# Side-chain edits to a nanobody against a SnoaL-like protein

The target was a bacterial SnoaL-like domain-containing protein. Its site consisted mostly of loops, including the C-terminal tail, with smaller contributions from helix and strand residues. The binder was a 120-residue nanobody, and both chains are numbered sequentially, without an antibody numbering scheme.

Target sequence: MTDLNTIAQNYITAWNEGDADRRQALLEATFTEDVSYRDPIMQGDGHDGVAALIDGVQQRFAGFRFSLKGKPDGFADTIRFSWNLGPEGTESVIEGTDIGVIENGRLKSVTGFLDKVPAQ

Starting nanobody: EVQLVESGGGLVQPGGSLTLSCAASGFTFRIFFEAWYRQAPGKKRELVAGILRSGSLYYDDSVKGRFTISRDNAKNSVYLQMNSLRAEDTAVYYCARLYFRGLYDFYFVWGQGTLVTVSS

Co-folded model of the target and the binder:
Amino acid sequence: MTDLNTIAQNYITAWNEGDADRRQALLEATFTEDVSYRDPIMQGDGHDGVAALIDGVQQRFAGFRFSLKGKPDGFADTIRFSWNLGPEGTESVIEGTDIGVIENGRLKSVTGFLDKVPAQ
Amino acid sequence: EVQLVESGGGLVQPGGSLTLSCAASGFTFRIFFEAWYRQAPGKKRELVAGILRSGSLYYDDSVKGRFTISRDNAKNSVYLQMNSLRAEDTAVYYCARLYFRGLYDFYFVWGQGTLVTVSS
């Protein structure tokens, strides 16, 4: 049984890591080499693709941090977890839920959904 | 279009004070996050202080107790009161606003920046 909380926390840590070398190590530990990431706004493949997505989000939402919302759950090779995005210690600006497929303790695919966005 | 114009920067001695102002003009959307960022030479732009839509306030640990962010809705302006200034506060300060223009369109607007130099 893969530890779902560890996988989700490693994912969040990778998305918050600003140092390119430390982030690369986190990507290698967290995602398979052929990972596929998709959400309604963006998509990327492989460690390089995911790294570019993380860098883009960090630049666009400078000073915001991701955090887990609640506990991950899952079954078989599937994990589901939710997250917040916003300035640390404040209310979330964006919230989402990701569905992942696990291969040998690493995420092979991630499909993201946005649960909370600013209302018009 | 929205334009943000900072003012109030300058040269000040350690321990001194400055008030930065950010006036917004042009067509506006609902504001979801207002902030002051700063960028010192050779460093990444960092979030200094922010006001969320709810009124919740964020301050970076390095400025807590010394800096105060505030908003004057009538003047469509945001201020940063900077007290007890230190040499490490030297940077170009930028005001920024996050707008939501609809369906996943997160739009940050940045001012041109105002230089604050803290030096003997």
């Amino acid at each position: 049984m893969t530890d779902l909380n560890t996988i989700a926390q490693n994912y969040i840590t990778a998305w918050n890591e600003g140092d390119a070398d430390r982030r690369q190590a986190l990507l290698e530990a967290t995602f398979t080499e052929d990972v596929s990431y998709r959400d309604p706004i963006m998509q990327g493949d492989g460690h390089d693709g995911v790294a570019a997505l993380i860098d883009g989000v960090q630049q666009r939402f400078a000073g915001f941090r991701f955090s887990l919302k609640g506990k991950p759950d899952g079954f078989a090779d599937t994990i589901r977890f939710s997250w917040n995005l916003g300035p640390e210690g404040t209310e979330s600006v964006i919230e989402g839920t990701d569905i992942g497929v696990i291969e040998n303790g690493r995420l092979k695919s991630v499909t993201g959904f946005l649960d909370k966005v600013p209302a018009q | 279009e929205v334009q943000l114009v900072e003012s109030g920067g300058g040269l000040v001695q350690p321990g001194g004070s400055l008030t930065l102002s950010c006036a917004a003009s042009g067509f506006t959307f609902r504001i979801f996050f207002e902030a002051w960022y700063r960028q010192a030479p050779g460093k990444k732009r960092e979030l200094v202080a922010g006001i969320l839509r709810s009124g919740s306030l964020y301050y970076d640990d390095s400025v807590k107790g010394r800096f105060t962010i505030s908003r004057d809705n009538a003047k469509n302006s945001v201020y940063l009161q900077m007290n007890s200034l230190r040499a490490e506060d030297t940077a170009v300060y930028y005001c920024a606003r996050l707008y939501f223009r609809g369906l996943y369109d997160f739009y940050f607007v940045w001012g041109q920046g105002t230089l604050v130099t803290v030096s003997s």

At the start, the binder's CDR1 lay against the target's tail, Pro118 to Gln120, and CDR2 met the loop from Pro87 to Glu91. CDR3 covered a largely hydrophobic surface that included target Ile41, Phe61, Ile94 and Val117. All structures and binding effects here were computed predictions, with nothing measured. Each step was compared with the baseline, meaning the best design up to that point.

## Step 1: Tyr104Met

Bearing Tyr104Met, the binder was predicted to hold the target about as strongly as before. In CDR3, the tyrosine had rested against target Pro40, Ile41 and Leu114. Methionine kept Ile41 and Leu114 and traded Pro40 for Val117, suggesting that a flexible hydrophobic chain could stand in for the ring. The starting design remained the baseline.

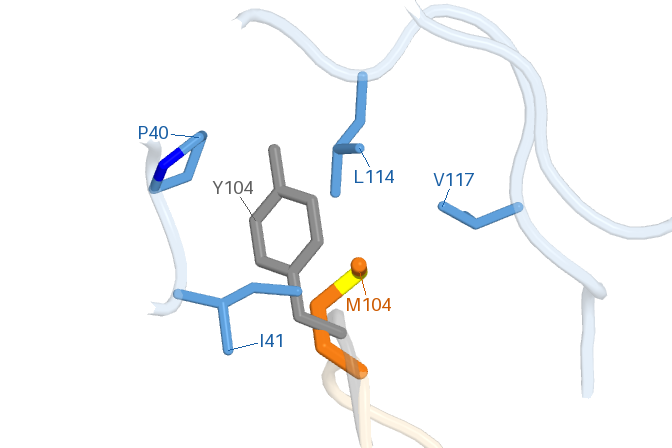
Tyr104Met, with the old side chain in gray, the new one in orange, and target Pro40, Ile41, Leu114 and Val117 in blue. Only one of the repeated predictions is pictured each time, with dashes for its possible hydrogen bonds; the text follows the consensus of the predictions, so the two can differ.

## Step 2: Phe32Leu + Tyr104Leu

The affinity prediction for Phe32Leu + Tyr104Leu was an improvement, and the pair entered the baseline. In CDR1, Leu32 kept target Pro118 but gave up Ala119, while Leu104 exchanged target Pro40 for Val117. Elsewhere, binder Arg30 gained a hydrogen bond to the Ala119 backbone, and binder Leu98 settled against target Phe61 and Phe64. A smaller residue at 32 may have let the loops seat better, but neither edit was tested alone.

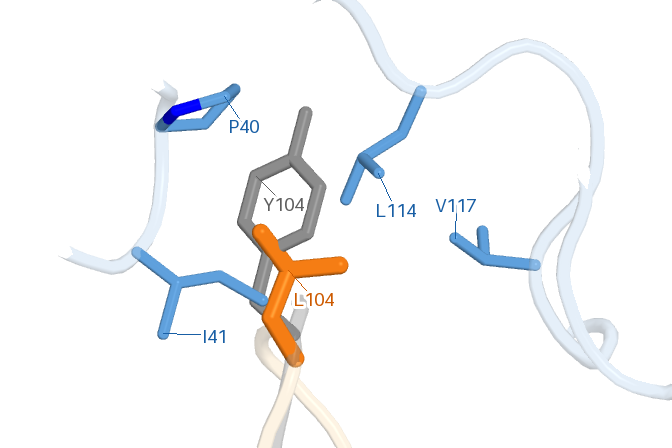
Tyr104Leu beside target Pro40, Ile41, Leu114 and Val117.

## Step 3: Tyr58Leu

My reading of the prediction was that Tyr58Leu left binding essentially unchanged. The CDR2 tyrosine had spanned target Pro87, Glu88 and Thr90, whereas leucine reached only Pro87. Covering the proline's nonpolar ring may have been most of what this position needed to do. Tyr58 stayed.

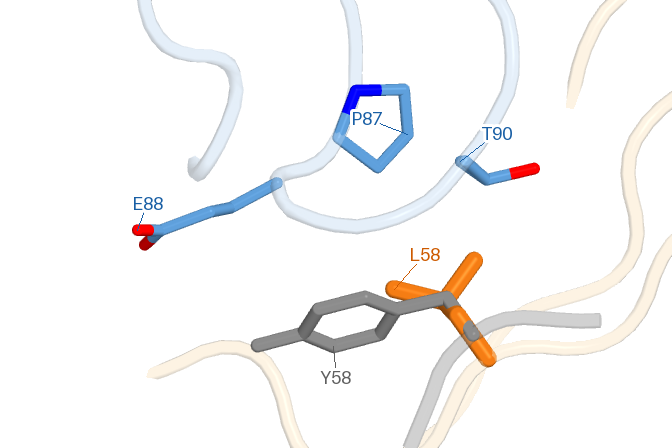
Tyr58Leu with target Pro87, Glu88 and Thr90.

## Step 4: Tyr58Lys + Leu104Met

With Tyr58Lys + Leu104Met, the modelled binder bound less strongly, so neither edit was kept. Lys58 still touched target Pro87 and Thr90, and replaced packing against Glu88 with a hydrogen bond to its backbone. Met104 had the same partners as leucine. Binder Leu47 lost target Gly63, but that had also happened without penalty in step 3, so the contacts offered no clear explanation.

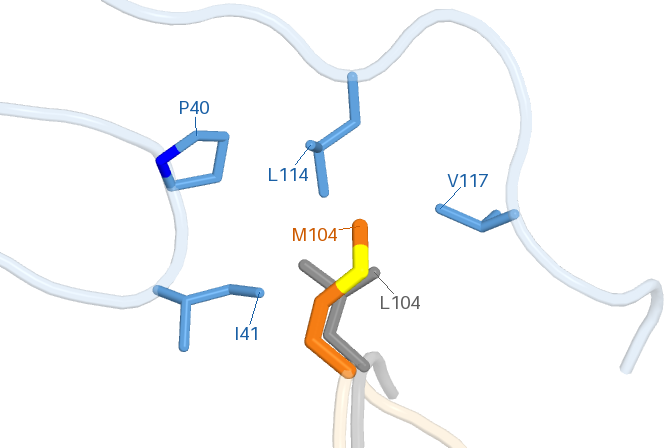
Leu104Met near target Pro40, Ile41, Leu114 and Val117.

## Step 5: Tyr99Leu + Phe100Gln + Leu104Tyr

For Tyr99Leu + Phe100Gln + Leu104Tyr, computed affinity rose above the baseline, and all three CDR3 edits were carried forward. Phe100 had leaned on target Pro118 and Gln120, whereas glutamine hydrogen-bonded to the Pro118 backbone. The restored Tyr104 kept leucine's partners, and position 99 had no lasting target contact before or after. An amide is a plausible match for exposed backbone in a tail, although the gain could only be assigned to the group.

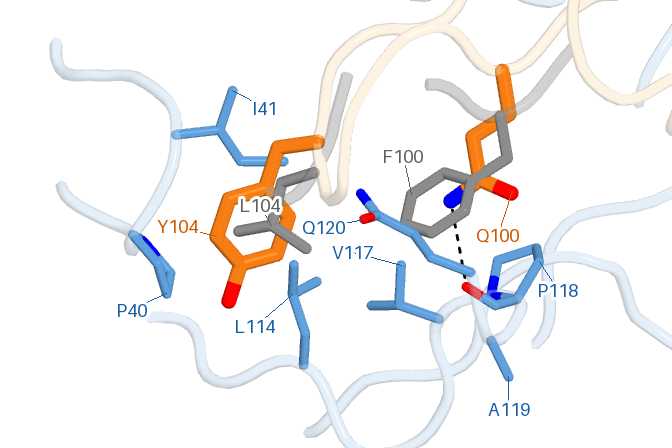
Leu104Tyr and Phe100Gln with target Ile41, Leu114 and Val117 through Gln120.

## Step 6: Phe108Ile

Going by the prediction, Phe108Ile strengthened binding, and it joined the baseline. The CDR3 phenylalanine had pressed against target Arg60, Phe61 and Ala62, while isoleucine only grazed Gln59, Arg60 and Ala62. Binder Phe106 also lost its packing against Arg60. Reduced contact does not itself explain a gain, but the ring may have been too bulky for this spot.

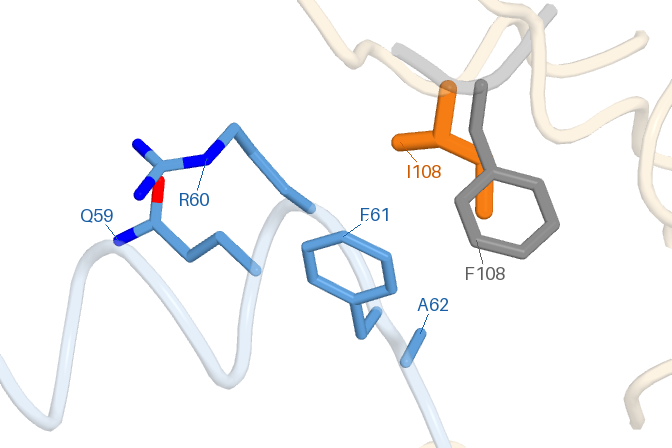
Phe108Ile beside target Gln59, Arg60, Phe61 and Ala62.

## Step 7: Leu103Phe

Carrying Leu103Phe, the binder had about the same predicted strength. In CDR3, leucine had only brushed the target's tail, and phenylalanine made firmer contact with Val117 and Gln120. Binder Tyr104 lost Val117 at the same time, so the neighbors may simply have traded a hydrophobic contact. The edit was not kept.

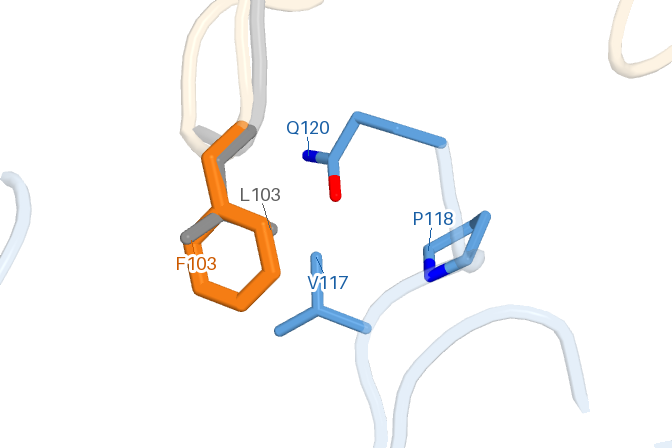
Leu103Phe with target Val117, Pro118 and Gln120.

## Step 8: Leu103Arg

The computed affinity for Leu103Arg showed no real departure from the baseline, which kept leucine. Arginine skimmed target Val117 and Gln120, much as leucine had. Burying an unpaired charge is usually costly, so this tolerance suggested that position 103 was largely exposed to solvent.

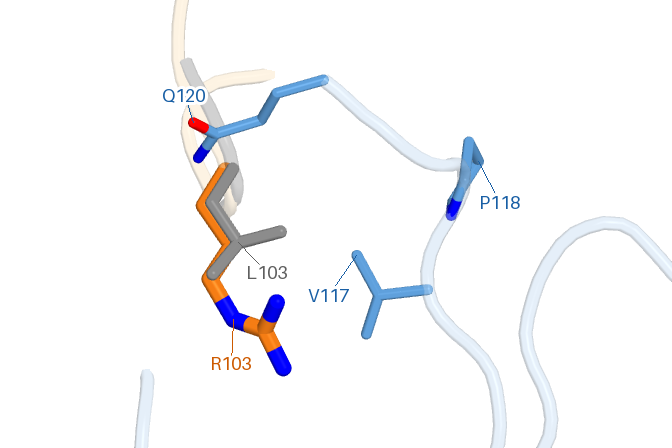
Leu103Arg near target Val117, Pro118 and Gln120.

## Step 9: Gly102Leu

I took from the prediction that Gly102Leu made little difference to binding. The CDR3 glycine had lightly touched target Gln120, and leucine found no consistent partner. The loop apparently accepted a side chain here but offered it nothing to bury against, and Gly102 was retained.

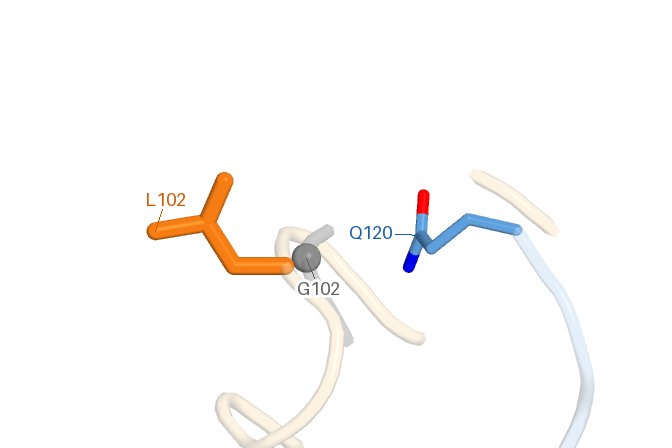
Gly102Leu shown with target Gln120.

## Step 10: Ile108Tyr

With Ile108Tyr in place, the binder was expected to bind less strongly. Where isoleucine had made only glancing contact, tyrosine lay against target Arg60, Phe61 and Ala62 and hydrogen-bonded to the Ala62 backbone. Binder framework residue Trp110, however, lost Ala62. Both aromatics had now fared worse than isoleucine, which supported the idea that a large ring crowded this region. Ile108 stayed.

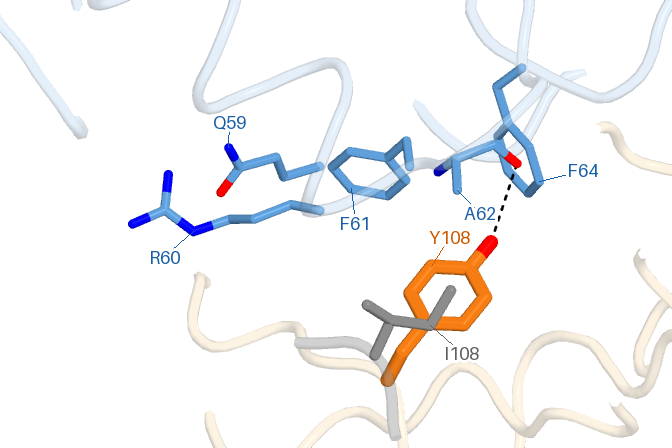
Ile108Tyr beside target Gln59, Arg60, Phe61, Ala62 and Phe64.

## Step 11: Tyr58Arg + Leu98Asp

The affinity prediction for Tyr58Arg + Leu98Asp was a steep decline, and the pair was dropped. The binder could not be placed reliably, leaving no new contacts to interpret. In the baseline, Tyr58 had covered target Pro87, Glu88 and Thr90, and Leu98 in CDR3 had sat against target Phe61 and Phe64. I suspected the aspartate, since a carboxylate is costly to desolvate against nonpolar rings, but this step alone could not separate the edits.

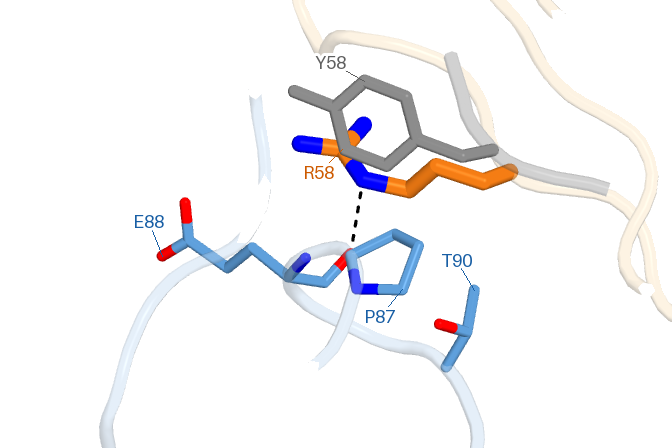
Tyr58Arg with target Pro87, Glu88 and Thr90.

## Step 12: Tyr58Arg

By my reading of the model, Tyr58Arg alone left binding about where it was. Arginine kept target Pro87 and Glu88, lost Thr90, and formed a salt bridge with Glu88 plus a hydrogen bond to its backbone. Those bonds brought no clear gain, perhaps because water competes for them, and Tyr58 remained. The result pointed to Leu98Asp as the likely source of the damage in step 11.

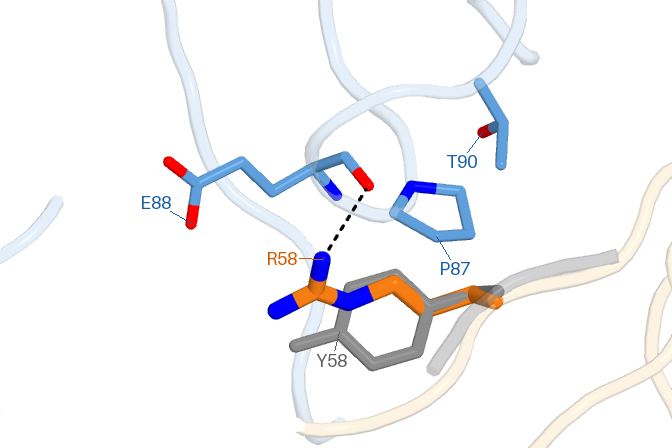
Tyr58Arg beside target loop residues Pro87, Glu88 and Thr90.

## Step 13: Tyr104Met

Bearing Tyr104Met on this later baseline, the binder again showed about the same modelled strength. Methionine preserved the tyrosine's contacts with target Pro40, Ile41 and Leu114, losing only Val117. As in step 1, the patch seemed to need nonpolar bulk more than a ring or hydroxyl. Tyrosine was kept.

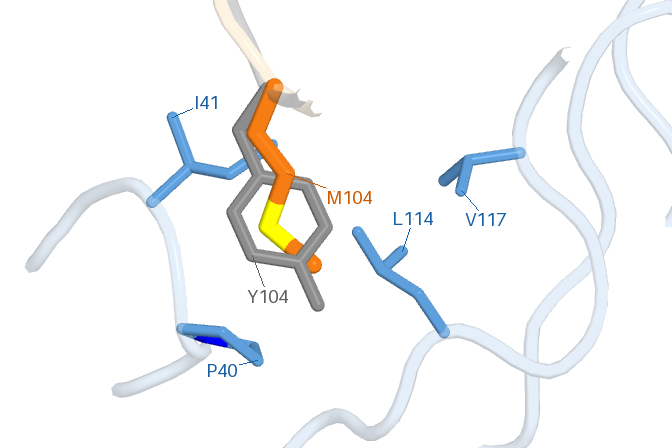
Tyr104Met with target Pro40, Ile41, Leu114 and Val117.

## Step 14: Leu98Phe + Leu103Gly + Tyr104Leu

For Leu98Phe + Leu103Gly + Tyr104Leu, predicted affinity fell below the baseline, and the set was discarded. Phe98 still met target Phe61 and Phe64, Gly103 lost leucine's light touch on the tail, and Leu104 gave up target Pro40. Phenylalanine might have fitted less comfortably, or glycine might have loosened CDR3, but no single cause was isolated.

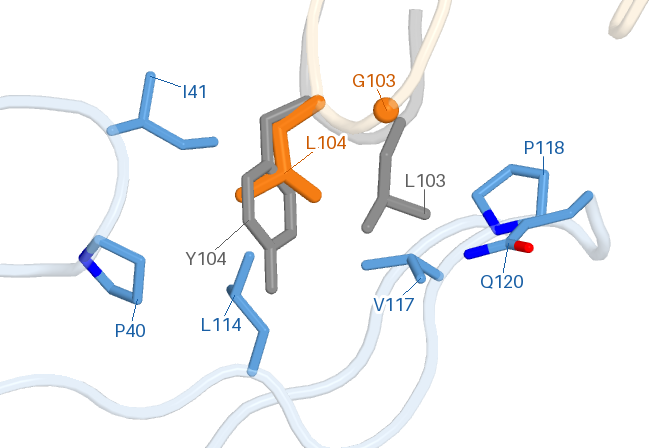
Tyr104Leu and Leu103Gly with target Pro40, Ile41, Leu114, Val117, Pro118 and Gln120.

## Step 15: Ser54Thr

As far as the prediction could tell, Ser54Thr left binding unchanged. Both side chains hydrogen-bonded from CDR2 to target Glu91, and threonine also packed against it. The shared hydroxyl probably did the useful work, with the extra methyl adding little beside a charged residue. The baseline kept serine.

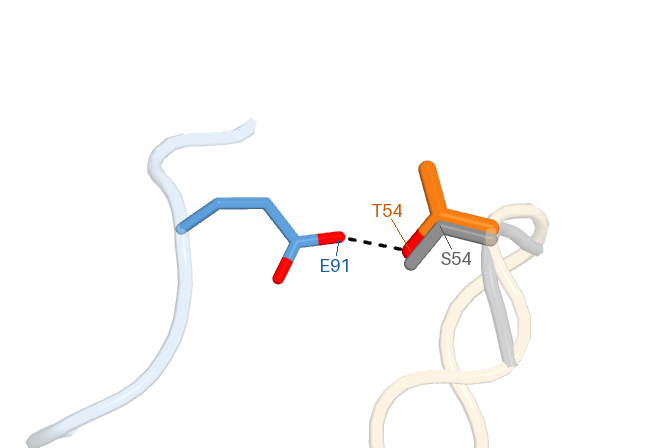
Ser54Thr next to target Glu91.

## Step 16: Leu103Tyr

With Leu103Tyr, the binder was predicted to bind about as well as the baseline, and the edit was left out. Tyrosine turned leucine's faint contact with target Val117 into proper packing, while binder Tyr104 lost that same residue. This echoed step 7 and suggested that adjacent rings competed for the valine.

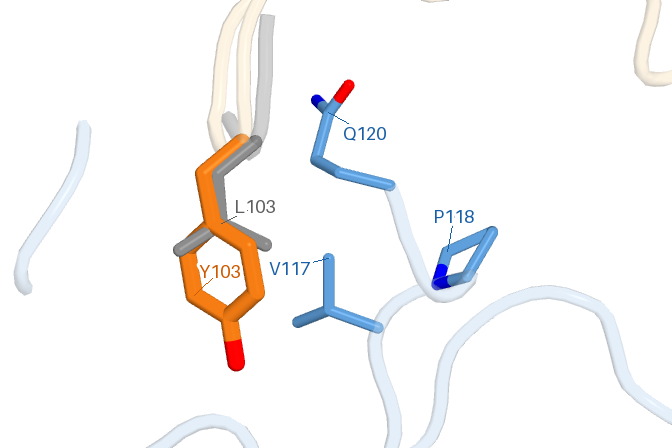
Leu103Tyr near target Val117, Pro118 and Gln120.

## Step 17: Leu32Thr + Leu52Lys + Gln100Leu

Computed affinity for Leu32Thr + Leu52Lys + Gln100Leu dropped far below the baseline, and none was kept. Thr32 still touched target Pro118. In CDR2, Lys52 gave up leucine's packing against target Pro87 and Glu91, instead reaching Val93 and hydrogen-bonding to Thr90 and the Glu91 backbone. Leu100 lost glutamine's hydrogen bond and scarcely reached Pro118. A poorer fit at both loop and tail was plausible, though the blame could not be divided.

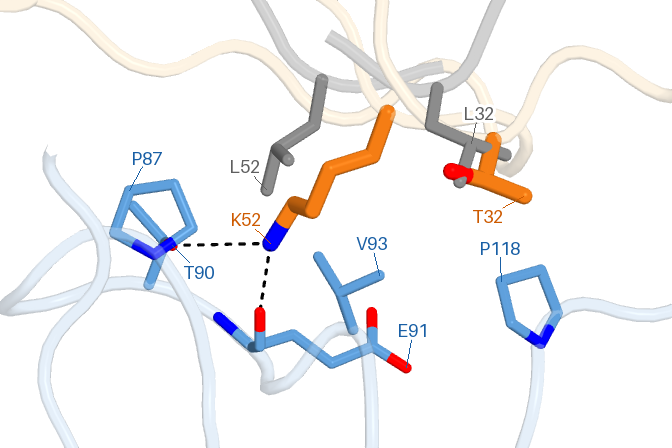
Leu52Lys and Leu32Thr with target Pro87, Thr90, Glu91, Val93 and Pro118.

## The best design and what the target favored

The best design came from step 6 and was predicted to bind far better than the start, with a confidently modelled interface. It carried Phe32Leu + Tyr99Leu + Phe100Gln + Phe108Ile, position 104 having returned to tyrosine.

Final nanobody: EVQLVESGGGLVQPGGSLTLSCAASGFTFRILFEAWYRQAPGKKRELVAGILRSGSLYYDDSVKGRFTISRDNAKNSVYLQMNSLRAEDTAVYYCARLLQRGLYDFYIVWGQGTLVTVSS

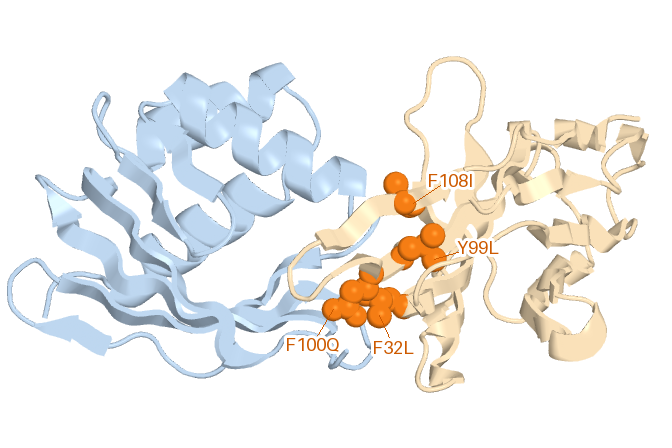
The whole final complex, with the target in pale blue, the binder in pale orange and side chains that differ from the start as orange spheres.

The predictions favored a hydrophobic center. Binder Leu98 covered target Phe61 and Phe64, supported by the unedited binder residues Phe33 and Phe106. Position 104 suited a sizeable hydrophobic side chain over target Ile41 and Leu114, with tyrosine and methionine about equal.

Around that center, the favored design held the target's tail through backbone hydrogen bonds from Arg30 and Gln100, with Leu32 against target Pro118. Binder Leu52 and Tyr58 covered target Pro87, while Ser54 and Ser56 hydrogen-bonded to target Glu91. Framework residues Tyr37, Leu47 and Trp110, never varied, met target Ala62 and Gly63. The preferences at 32, 52, 98 and 100 rested on combined edits and were therefore less certain.

The predictions argued against an aromatic ring at 108, where isoleucine did better, and probably against a negative charge at 98. They also disfavored combining polar replacements at 32 and 52 with loss of the amide at 100. Single edits at 54, 58, 102 and 103 were tolerated but unrewarded, so a comfortable fit at the center appeared to matter more than extra contacts at the rim.